The target is a CMP/dCMP-type deaminase domain-containing protein from Streptomyces.

Target sequence: MSEQFPAVASSLLIGGQVVSHTSLVGEGTANLHPAIRSFVESLPADVRRPFTGRCAESALVSDQLWAFDSARGDGRTSTLDEAAPHFAGSAIISKMIRGQGHPDHGRTTEPCEVCRLLLQKLGVQVMA

Starting antibody Fv, with heavy and light chains each numbered sequentially: VH: QVQLQQSGAELVKPGASVKISCKASGVTITGHFINWVKQRPGKGLEWIGQIVPALDAENYNGKFKGKATLTADKSSSTAYMQLSSLSSEDSAVYFCARHDSIQYTQATVYWGQGTSVTVSS VL: DIQMTQTTSSLSASLGDRVTISCRASQDVNYNLNWYQQKPDGTVKLLIYYASFLQSGVPSRFSGSGSGTDYSLTISNLEQEDIATYFCQQTLYTPFTFGGGTKLEIK

Predicted structure:
């Protein structure tokens, strides 16, 4: 089941700011932060197989990890353990994107299993 | 510096409702989490729920679904909790607590002074 | 729901002592654990967040440690103002449950 435009938009409240991202559509390879790629590789194969790397949630986390690295300024890429205190107690909500007038447009949706586990590892609260 | 001012003590009859306010001074509530906590005399603390005004979202302890309703008014930097269908079990001190998350190196939590609710039978 | 257990409900110690208050979660909370102080007048403040980070303005004689399911708050050089009840709270899984509290008294 392929999506023809972004299926999900997510908003993350972190550090007093709201940042947003959509799921990725038909564009090149997602440039997920190395810490996320390592986390996904650590999961059982049946859990990680459905993971596309195009989720709105993983993109948001990836952007925040890159921002965390840049703010530190030491040239390293963070591990999830190093970044977890930055994420702990933040909150995310994800909503469906459909065409205007579609009954599901704007309805709250849950992250995929991999993204749910990633968010849980970082202590990010998923809002219903 | 940052203060959360809660509304005053309430003496109410069983079956009534009460609405407790929690006003932030010195900062907005838009970028923060507002938690509500119940404490009965001689008892521990119970988390009631949380409102996240920037996300227009709430989470509730299932124990308090139907009992507590959380709202916020961003323009006045005030959060509210309404307790409905009051009984003697609802007699308690109720706290709001604001998480003032500061990026990377500090998180801060500021508690209100508490609001005593007494339900007279 | 995650059960948070503080096995010591009351603790008596002398000024200048080092005391340790324990908190156990019924499952792994991965450092998502806060410590709060409630003074006798009822006021509450955060001491420690994310298991070991000291809240700004809290004296350095307070420290937190632990991982997984087992966490501790340590108070060194106990002072009169430390008379209070201390609560842990896990902040990973809703509902964000508290421990039962440990009341600290000074002889």
């Amino acid at each position: 089941m392929s999506e023809q435009f972004p299926a999900v938009a997510s908003s993350l409240l972190i550090g007093g700011q709201v940042v947003s991202h959509t799921s990725l559509v038909g564009e090149g390879t997602a440039n997920l932060h190395p810490a996320i790629r390592s986390f996904v590789e650590s999961l059982p194969a049946d859990v990680r197989r459905p993971f596309t790397g195009r989720c709105a949630e993983s993109a948001l986390v990836s952007d925040q990890l890159w921002a965390f690295d840049s703010a530190r300024g030491d040239g390293r890429t963070s591990t999830l353990d190093e970044a977890a205190p930055h994420f702990a107690g933040s909150a995310i909500i994800s909503k469906m994107i459909r065409g205007q007038g579609h009954p599901d447009h704007g309805r709250t949706t849950e992250p995929c299993e991999v993204c749910r586990l990633l968010l849980q590892k970082l202590g990010v609260q998923v809002m219903a | 510096q940052v203060q959360l001012q809660q509304s005053g003590a309430e003496l109410v009859k069983p079956g009534a409702s009460v609405k407790i306010s929690c006003k932030a001074s010195g900062v907005t509530i838009t970028g923060h989490f507002i938690n509500w906590v119940k404490q009965r005399p001689g008892k521990g603390l119970e988390w009631i729920g949380q409102i996240v005004p920037a996300l227009d979202a709430e989470n509730y302890n299932g124990k308090f679904k139907g009992k507590a309703t959380l709202t916020a008014d961003k323009s006045s930097s005030t959060a509210y909790m309404q307790l409905s269908s009051l009984s003697s079990e609802d007699s308690a001190v109720y706290f709001c607590a604001r998480h003032d998350s500061i990026q990377y190196t500090q998180a801060t939590v500021y508690w209100g002074q508490g609001t005593s609710v007494t339900v007279s039978s | 729901d995650i059960q948070m257990t503080q096995t010591t409900s009351s603790l008596s110690a002398s000024l200048g002592d080092r005391v340790t208050i324990s908190c156990r979660a019924s499952q792994d909370v991965n450092y998502n654990l806060n410590w709060y102080q409630q003074k006798p007048d009822g006021t509450v403040k955060l001491l420690i967040y994310y298991a070991s980070f000291l809240q700004s303005g809290v004296p350095s004689r307070f420290s937190g440690s632990g991982s997984g399911t087992d966490y501790s708050l340590t108070i060194s050089n106990l002072e009169q103002e430390d008379i209070a009840t201390y609560f842990c709270q896990q902040t990973l899984y809703t509902p964000f449950t508290f421990g039962g509290g440990t009341k600290l008294e000074i002889k």

All structures and binding effects here come from computation, not measurement.

Problem: Heavy Leu55 rests against the target's Ser11, Leu13, Val18, Ala91 and Ile93, while light Thr94 has no stable contact. Can we make heavy L55P + light T94S without losing binding?

Solution: No, predicted binding drops sharply, and no reliable complex emerges. Proline may distort CDR-H2 and leave these mostly hydrophobic target strands uncovered. The starting design remains the current lead.

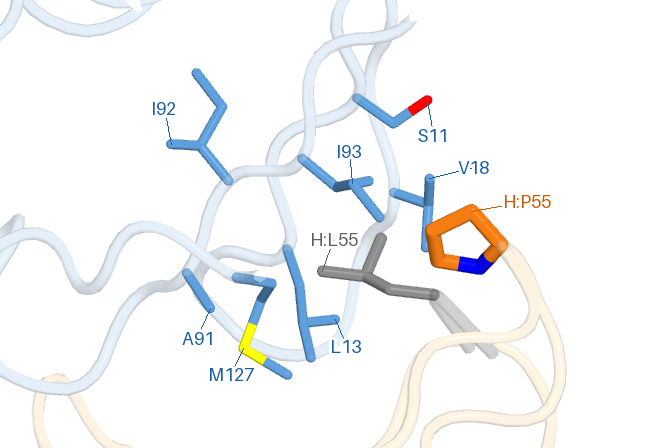
Heavy L55P with target Leu13, Val18 and Ile93, showing the old side chain in gray, the new in orange and target residues in blue. Here and below, any dashes link polar atoms that lie close in one sampled model; some don't hold up in repeat predictions, and the text doesn't count them.

Problem: Light Tyr50 covers target Ala84, Pro85 and Ala88. Is heavy L55H + light Y50L, which also revisits the strand-facing leucine, likely to hurt the interaction?

Solution: Yes, it is predicted to hurt badly, leaving the binding mode uncertain. Polar histidine may suit the greasy strands poorly, and leucine lacks tyrosine's flat ring for packing against proline.

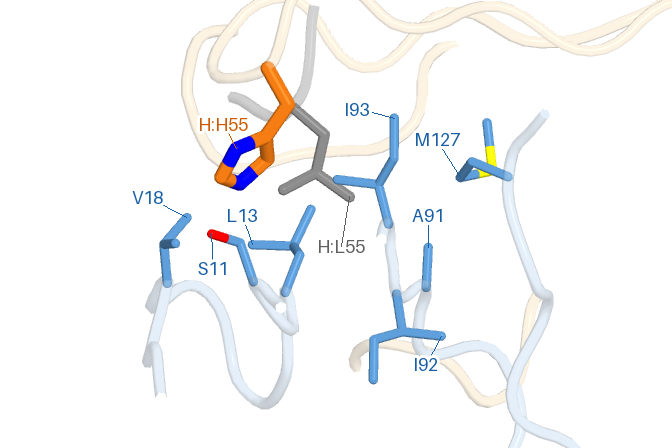
Heavy L55H with target Leu13, Val18, Ala91 and Ile93.

Problem: Heavy Ser101 grazes target Gly15 and Gly16, and light Phe53 leans on target Pro85. Does heavy S101I + light F53S improve affinity?

Solution: No, predicted affinity falls steeply, with no convincing bound structure. Isoleucine may crowd the target's glycine loop, though the lost aromatic ring could also matter.

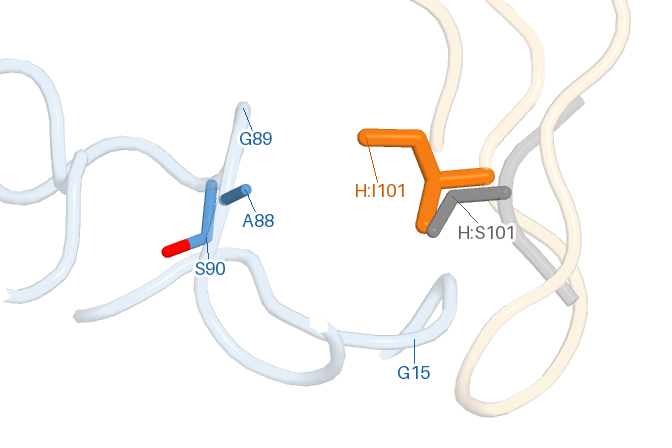
Heavy S101I with target Gly15, Ala88, Gly89 and Ser90.

Problem: Light Phe96 lies against target Gln125, and heavy Ser101 borders the glycine loop. What's the binding outcome of heavy S101A + light F96Y?

Solution: A large predicted reduction, with no trustworthy complex to inspect. Removing a hydroxyl near the target's backbone could be costly, as could adding one to a packed ring.

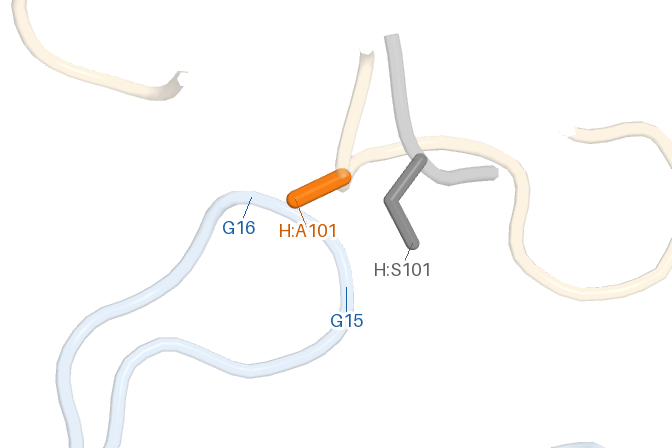
Heavy S101A with target Gly15 and Gly16.

Problem: Heavy Gly31 brushes target Leu13 and Gly16, and light Asn30 hydrogen-bonds to the backbone of target Lys121. With heavy G31S + light N30P, would binding suffer?

Solution: Yes, modelled binding suffers. The serine remains peripheral and the proline finds no lasting contact. Heavy Gln106 reaches target Gly89, but heavy Gln50 loses its bond to target Gln125, and light Tyr50 and Phe53 slip off target Ala84 and Pro85. Stiffer loops may have shifted the fit.

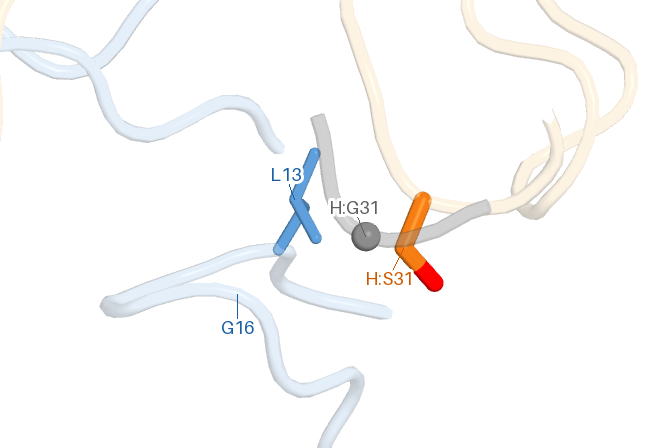
Heavy G31S with target Leu13 and Gly16.

Problem: Light N30L + light F53L replaces the asparagine bonded to target Lys121 and the ring on target Pro85. Can we order it without worrying about losing binding?

Solution: Yes, binding is expected to hold about steady, though the current lead stays. Light Leu30 only skims target Gln120 and Lys121, and light Leu53 has no consistent partner, so both original contacts look dispensable.

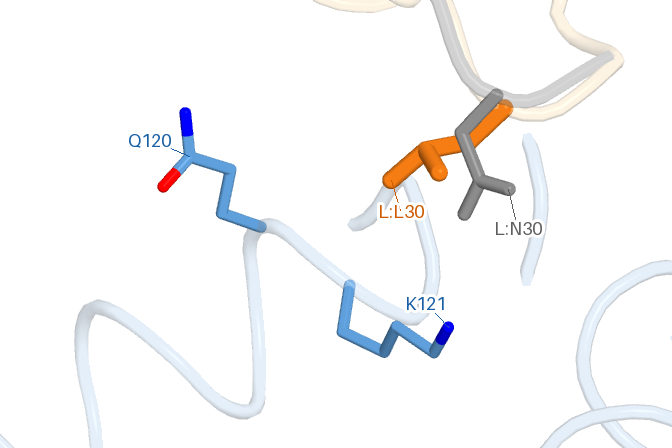
Light N30L with target Gln120 and Lys121.

Problem: Heavy Ala54 just reaches target Val18, while light Tyr93 packs against and hydrogen-bonds to target Gln120. Would heavy A54W + light Y93L hurt the interaction?

Solution: Yes, the predicted damage is severe, and the antibody cannot be placed reliably. Tryptophan may be too bulky, and leucine's side chain cannot supply the hydrogen bond.

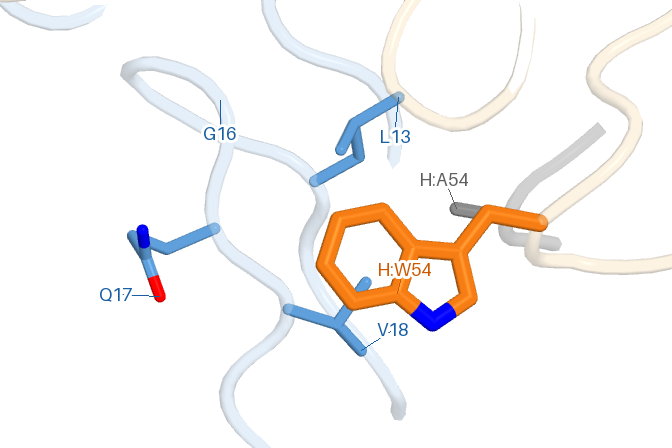
Heavy A54W with target Leu13, Gly16, Gln17 and Val18.

Problem: Heavy Phe33 sits on target Leu13, Ser90 and Ala91, with heavy Ala54 near target Val18. Does heavy F33V + heavy A54Q raise affinity?

Solution: No, computed affinity drops a long way, and no clear binding mode remains. Valine probably cannot span the surface the ring covers, and glutamine may crowd its edge.

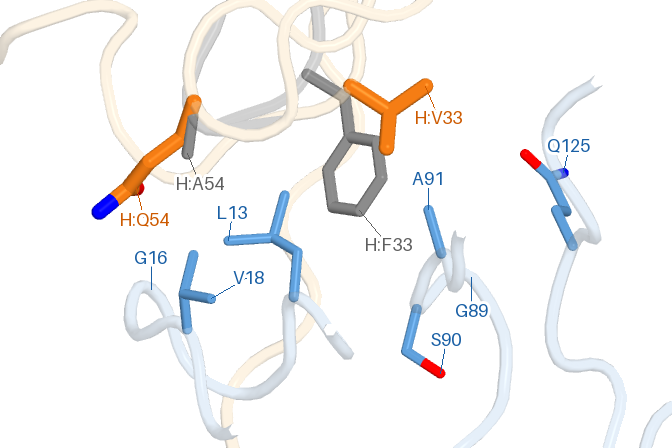
Heavy F33V + heavy A54Q with target Leu13, Val18, Ser90 and Ala91.

Problem: Heavy Tyr104 contacts target Phe68 and His86, while heavy Phe33 covers the target's Leu13 patch. What happens to binding with heavy F33L + heavy Y104G?

Solution: A major predicted loss, again without a dependable structure. Hydrophobicity alone may not replace phenylalanine's flat shape, and glycine could loosen CDR-H3.

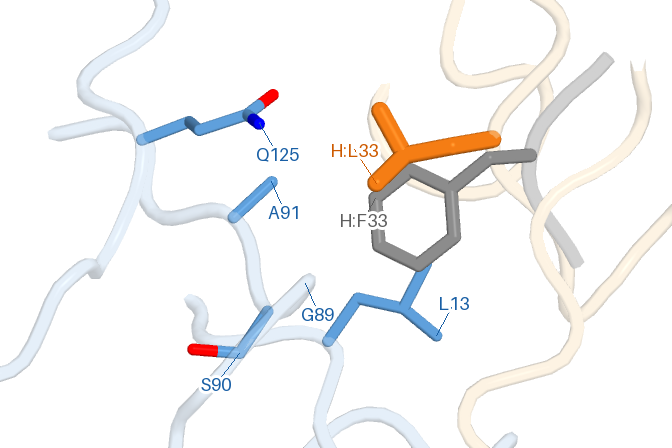
Heavy F33L with target Leu13, Ser90 and Ala91.

Problem: Heavy Asn59 rests on target Met127, and heavy Ile102 has no regular contact. If we made heavy N59D + heavy I102V, would binding suffer?

Solution: No, predicted binding improves, and this mutant becomes the current lead. The aspartate only grazes target Met127, while the valine settles onto target Pro85 and Ala88. A shorter side chain may let CDR-H3 sit closer, although the new charge could contribute too.

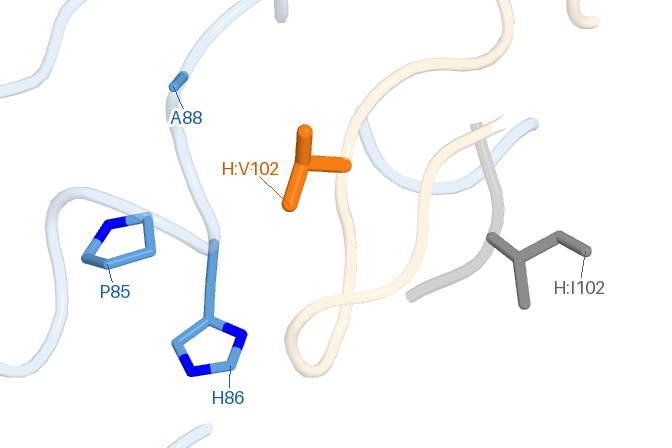
Heavy I102V with target Pro85, His86 and Ala88.

Problem: Heavy Ser101 now hydrogen-bonds to the target backbone at Gly15 and Gly16 and touches target Ser90. Light Asn30 still bonds to target Lys121. Can we make heavy S101T + light N30Y without losing binding?

Solution: No, binding is predicted to fall sharply. Those hydrogen bonds vanish: threonine merely brushes target Gly15, Gly16, Ala88 and Gly89, and tyrosine skims target Gln120. Threonine's extra methyl may push its hydroxyl out of position.

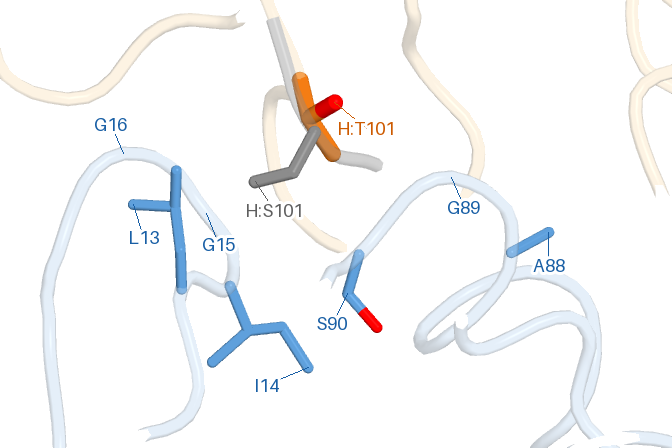
Heavy S101T with target Gly15, Gly16 and Ser90.

Problem: Heavy Tyr104 now lies against target Phe68 and Ala71, its backbone hydrogen-bonded to target His86. Heavy Thr105 has no stable partner. Is heavy Y104D + heavy T105Y likely to hurt the interaction?

Solution: No, it is predicted to help, and both substitutions join the current lead. Heavy Asp104 bonds backbone to backbone with target Pro85, and heavy Tyr105 covers target Pro85 and Ala88. Heavy Val102 gains target Gly89, and heavy Ser101 trades its bond to target Gly15 for packing. Light Asn30 and Tyr50 release target Lys121 and Ala84. An aromatic ring suits this small nonpolar surface, which may outweigh those losses, but neither substitution is tested alone.

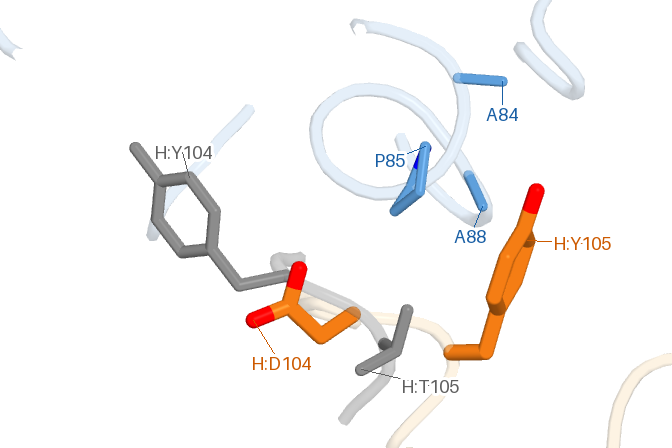
Heavy Y104D + heavy T105Y with target Ala84, Pro85 and Ala88.

Problem: Heavy Gly31 hardly reaches target Leu13, while heavy Ser101 nestles against target Gly15 and bonds to the backbone of target Gly16. Does heavy G31Y + heavy S101D improve affinity?

Solution: No, predicted affinity is much lower. The tyrosine engages target Leu13 and Val18, and heavy Asp59 meets target Met127, but heavy Asp101 only grazes target Gly15. Heavy Ala54 and Val102 also lose target Leu13 and Gly89. The added packing apparently cannot offset these losses and the missing hydrogen bond.

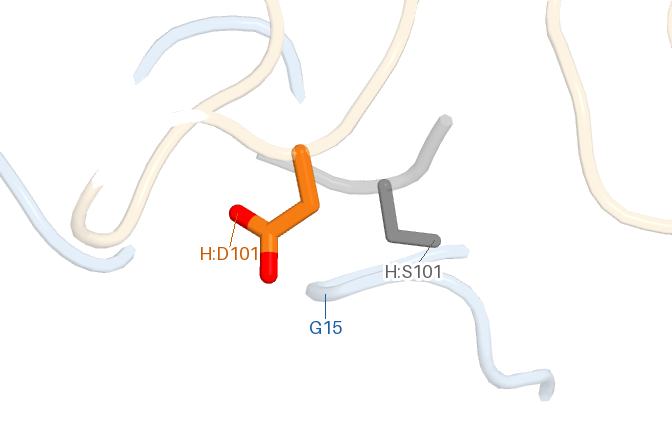
Heavy S101D with target Gly15.

Problem: Heavy Asp59 skims target Met127 and Ala128, and light Phe53 now lacks a consistent contact. What's the binding outcome of heavy D59N + light F53R?

Solution: A large computed reduction. The restored asparagine contacts target Met127 and bonds to the backbone of target Ala128, while arginine brushes target Pro85. However, heavy Ala54, Val102 and Asp104 lose their respective holds on target Leu13, Gly89 and Pro85. Both substitutions make the antibody more positive, which may disturb its seating.

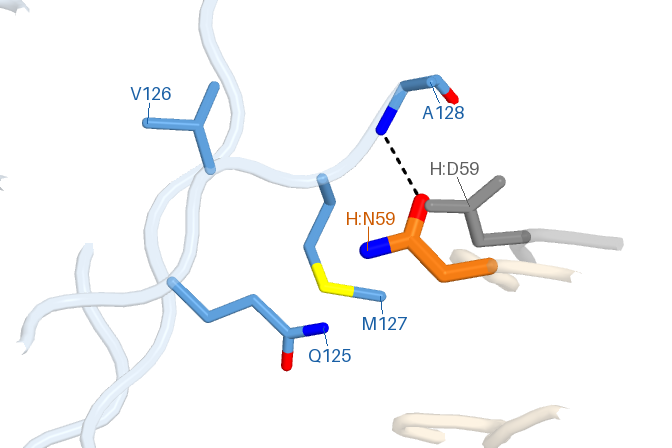
Heavy D59N with target Gln125, Met127 and Ala128.

Problem: Heavy Glu58 makes glancing contact with target Met127 and Ala128, as heavy Gln103 does with target Pro85. Would binding suffer with heavy E58T + heavy Q103G?

Solution: Yes, modelled binding suffers greatly. Threonine keeps the same faint contacts and glycine grazes target His86, while heavy Ala54, Ser101 and Val102 lose packing against target Leu13, Gly15 and Gly89. A floppier CDR-H3 or the lost negative charge could be responsible.

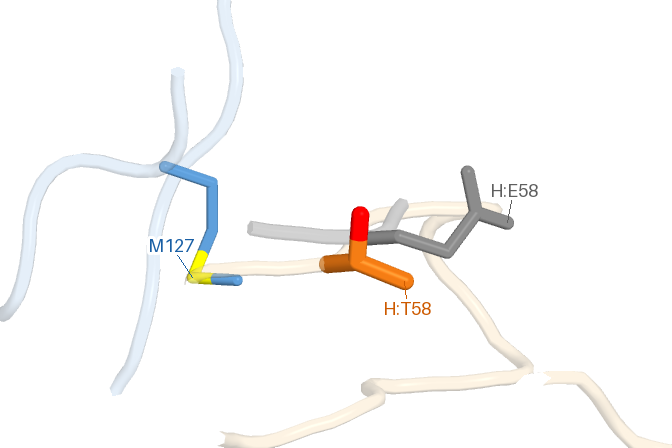
Heavy E58T with target Met127.

Problem: Heavy Gly31 only brushes target Leu13, and heavy Glu58 sits at the fringe of target Met127 and Ala128. Can we order heavy G31Y + heavy E58T and expect to keep binding?

Solution: No, predicted binding drops steeply, and the complex is uncertain. Such faint original contacts do not explain the loss.

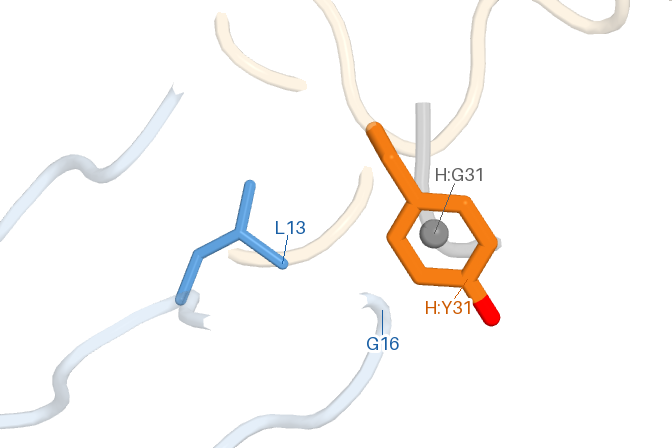
Heavy G31Y with target Leu13 and Gly16.

Problem: Heavy E58T + heavy S101D changes the glutamate near target Met127 and the serine holding target Gly15 and Gly16. Is it likely to hurt the interaction?

Solution: Yes, the expected loss is large. Aspartate bonds to the backbone of target Gly15 and presses against target Ile14, Gly89 and Ser90. Heavy Val102, heavy Gln103 and light Tyr50 also gain contacts. Yet heavy Ala54, Val102 and Asp104 again lose target Leu13, Gly89 and Pro85. That shift, or partly burying a charge, may cost more than the new contacts return.

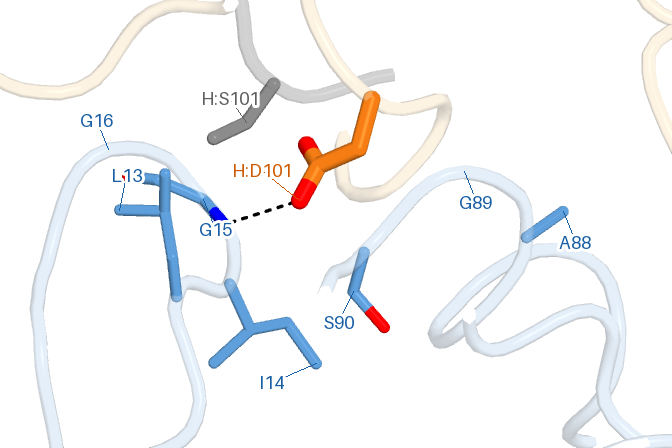
Heavy S101D with target Ile14, Gly15, Gly89 and Ser90.

The best design carries heavy N59D + I102V + Y104D + T105Y and is predicted to bind far better than the start.

Final sequence: VH: QVQLQQSGAELVKPGASVKISCKASGVTITGHFINWVKQRPGKGLEWIGQIVPALDAEDYNGKFKGKATLTADKSSSTAYMQLSSLSSEDSAVYFCARHDSVQDYQATVYWGQGTSVTVSS VL: DIQMTQTTSSLSASLGDRVTISCRASQDVNYNLNWYQQKPDGTVKLLIYYASFLQSGVPSRFSGSGSGTDYSLTISNLEQEDIATYFCQQTLYTPFTFGGGTKLEIK

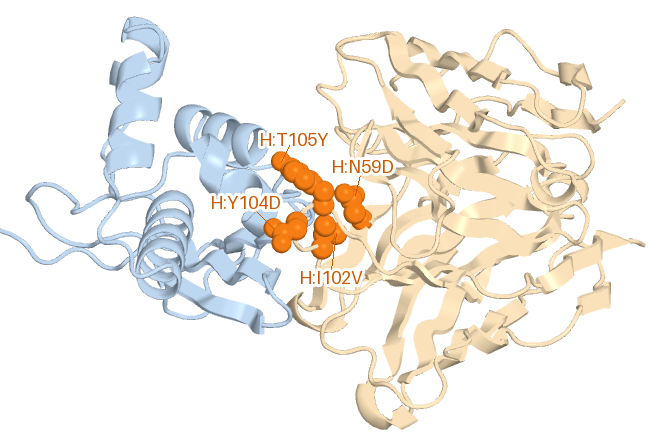
The final complex, with the target in pale blue, the binder in pale orange and side chains changed from the start as orange spheres.

The predictions favor hydrophobic cover for the target's strands around Leu13 and Ala91, supplied by aromatic heavy Phe33, small heavy Ala54 and aliphatic heavy Leu55. In CDR-H3, they favor a small hydroxyl at heavy Ser101 for the target's glycine loop. Around target Pro85 to Gly89, they favor compact heavy Val102 and aromatic heavy Tyr105, with heavy Asp104 bonding through its backbone.

Heavy Val52 and Ala57 give target Met127 nonpolar partners. The target's glutamines take both hydrogen bonding and packing: Gln125 from heavy Gln50 and light Phe96, and Gln120 from light Tyr93 and Leu92.

Because every mutant pairs two substitutions, individual preferences remain inferences. Still, the predictions argue against shrinking heavy Phe33, enlarging heavy Gly31 or Ala54, replacing heavy Leu55 or Ser101, or removing the negative charge at heavy Glu58 or Asp59. Above all, they discourage adding contacts at the expense of the fit at target Leu13, Pro85 and Gly89.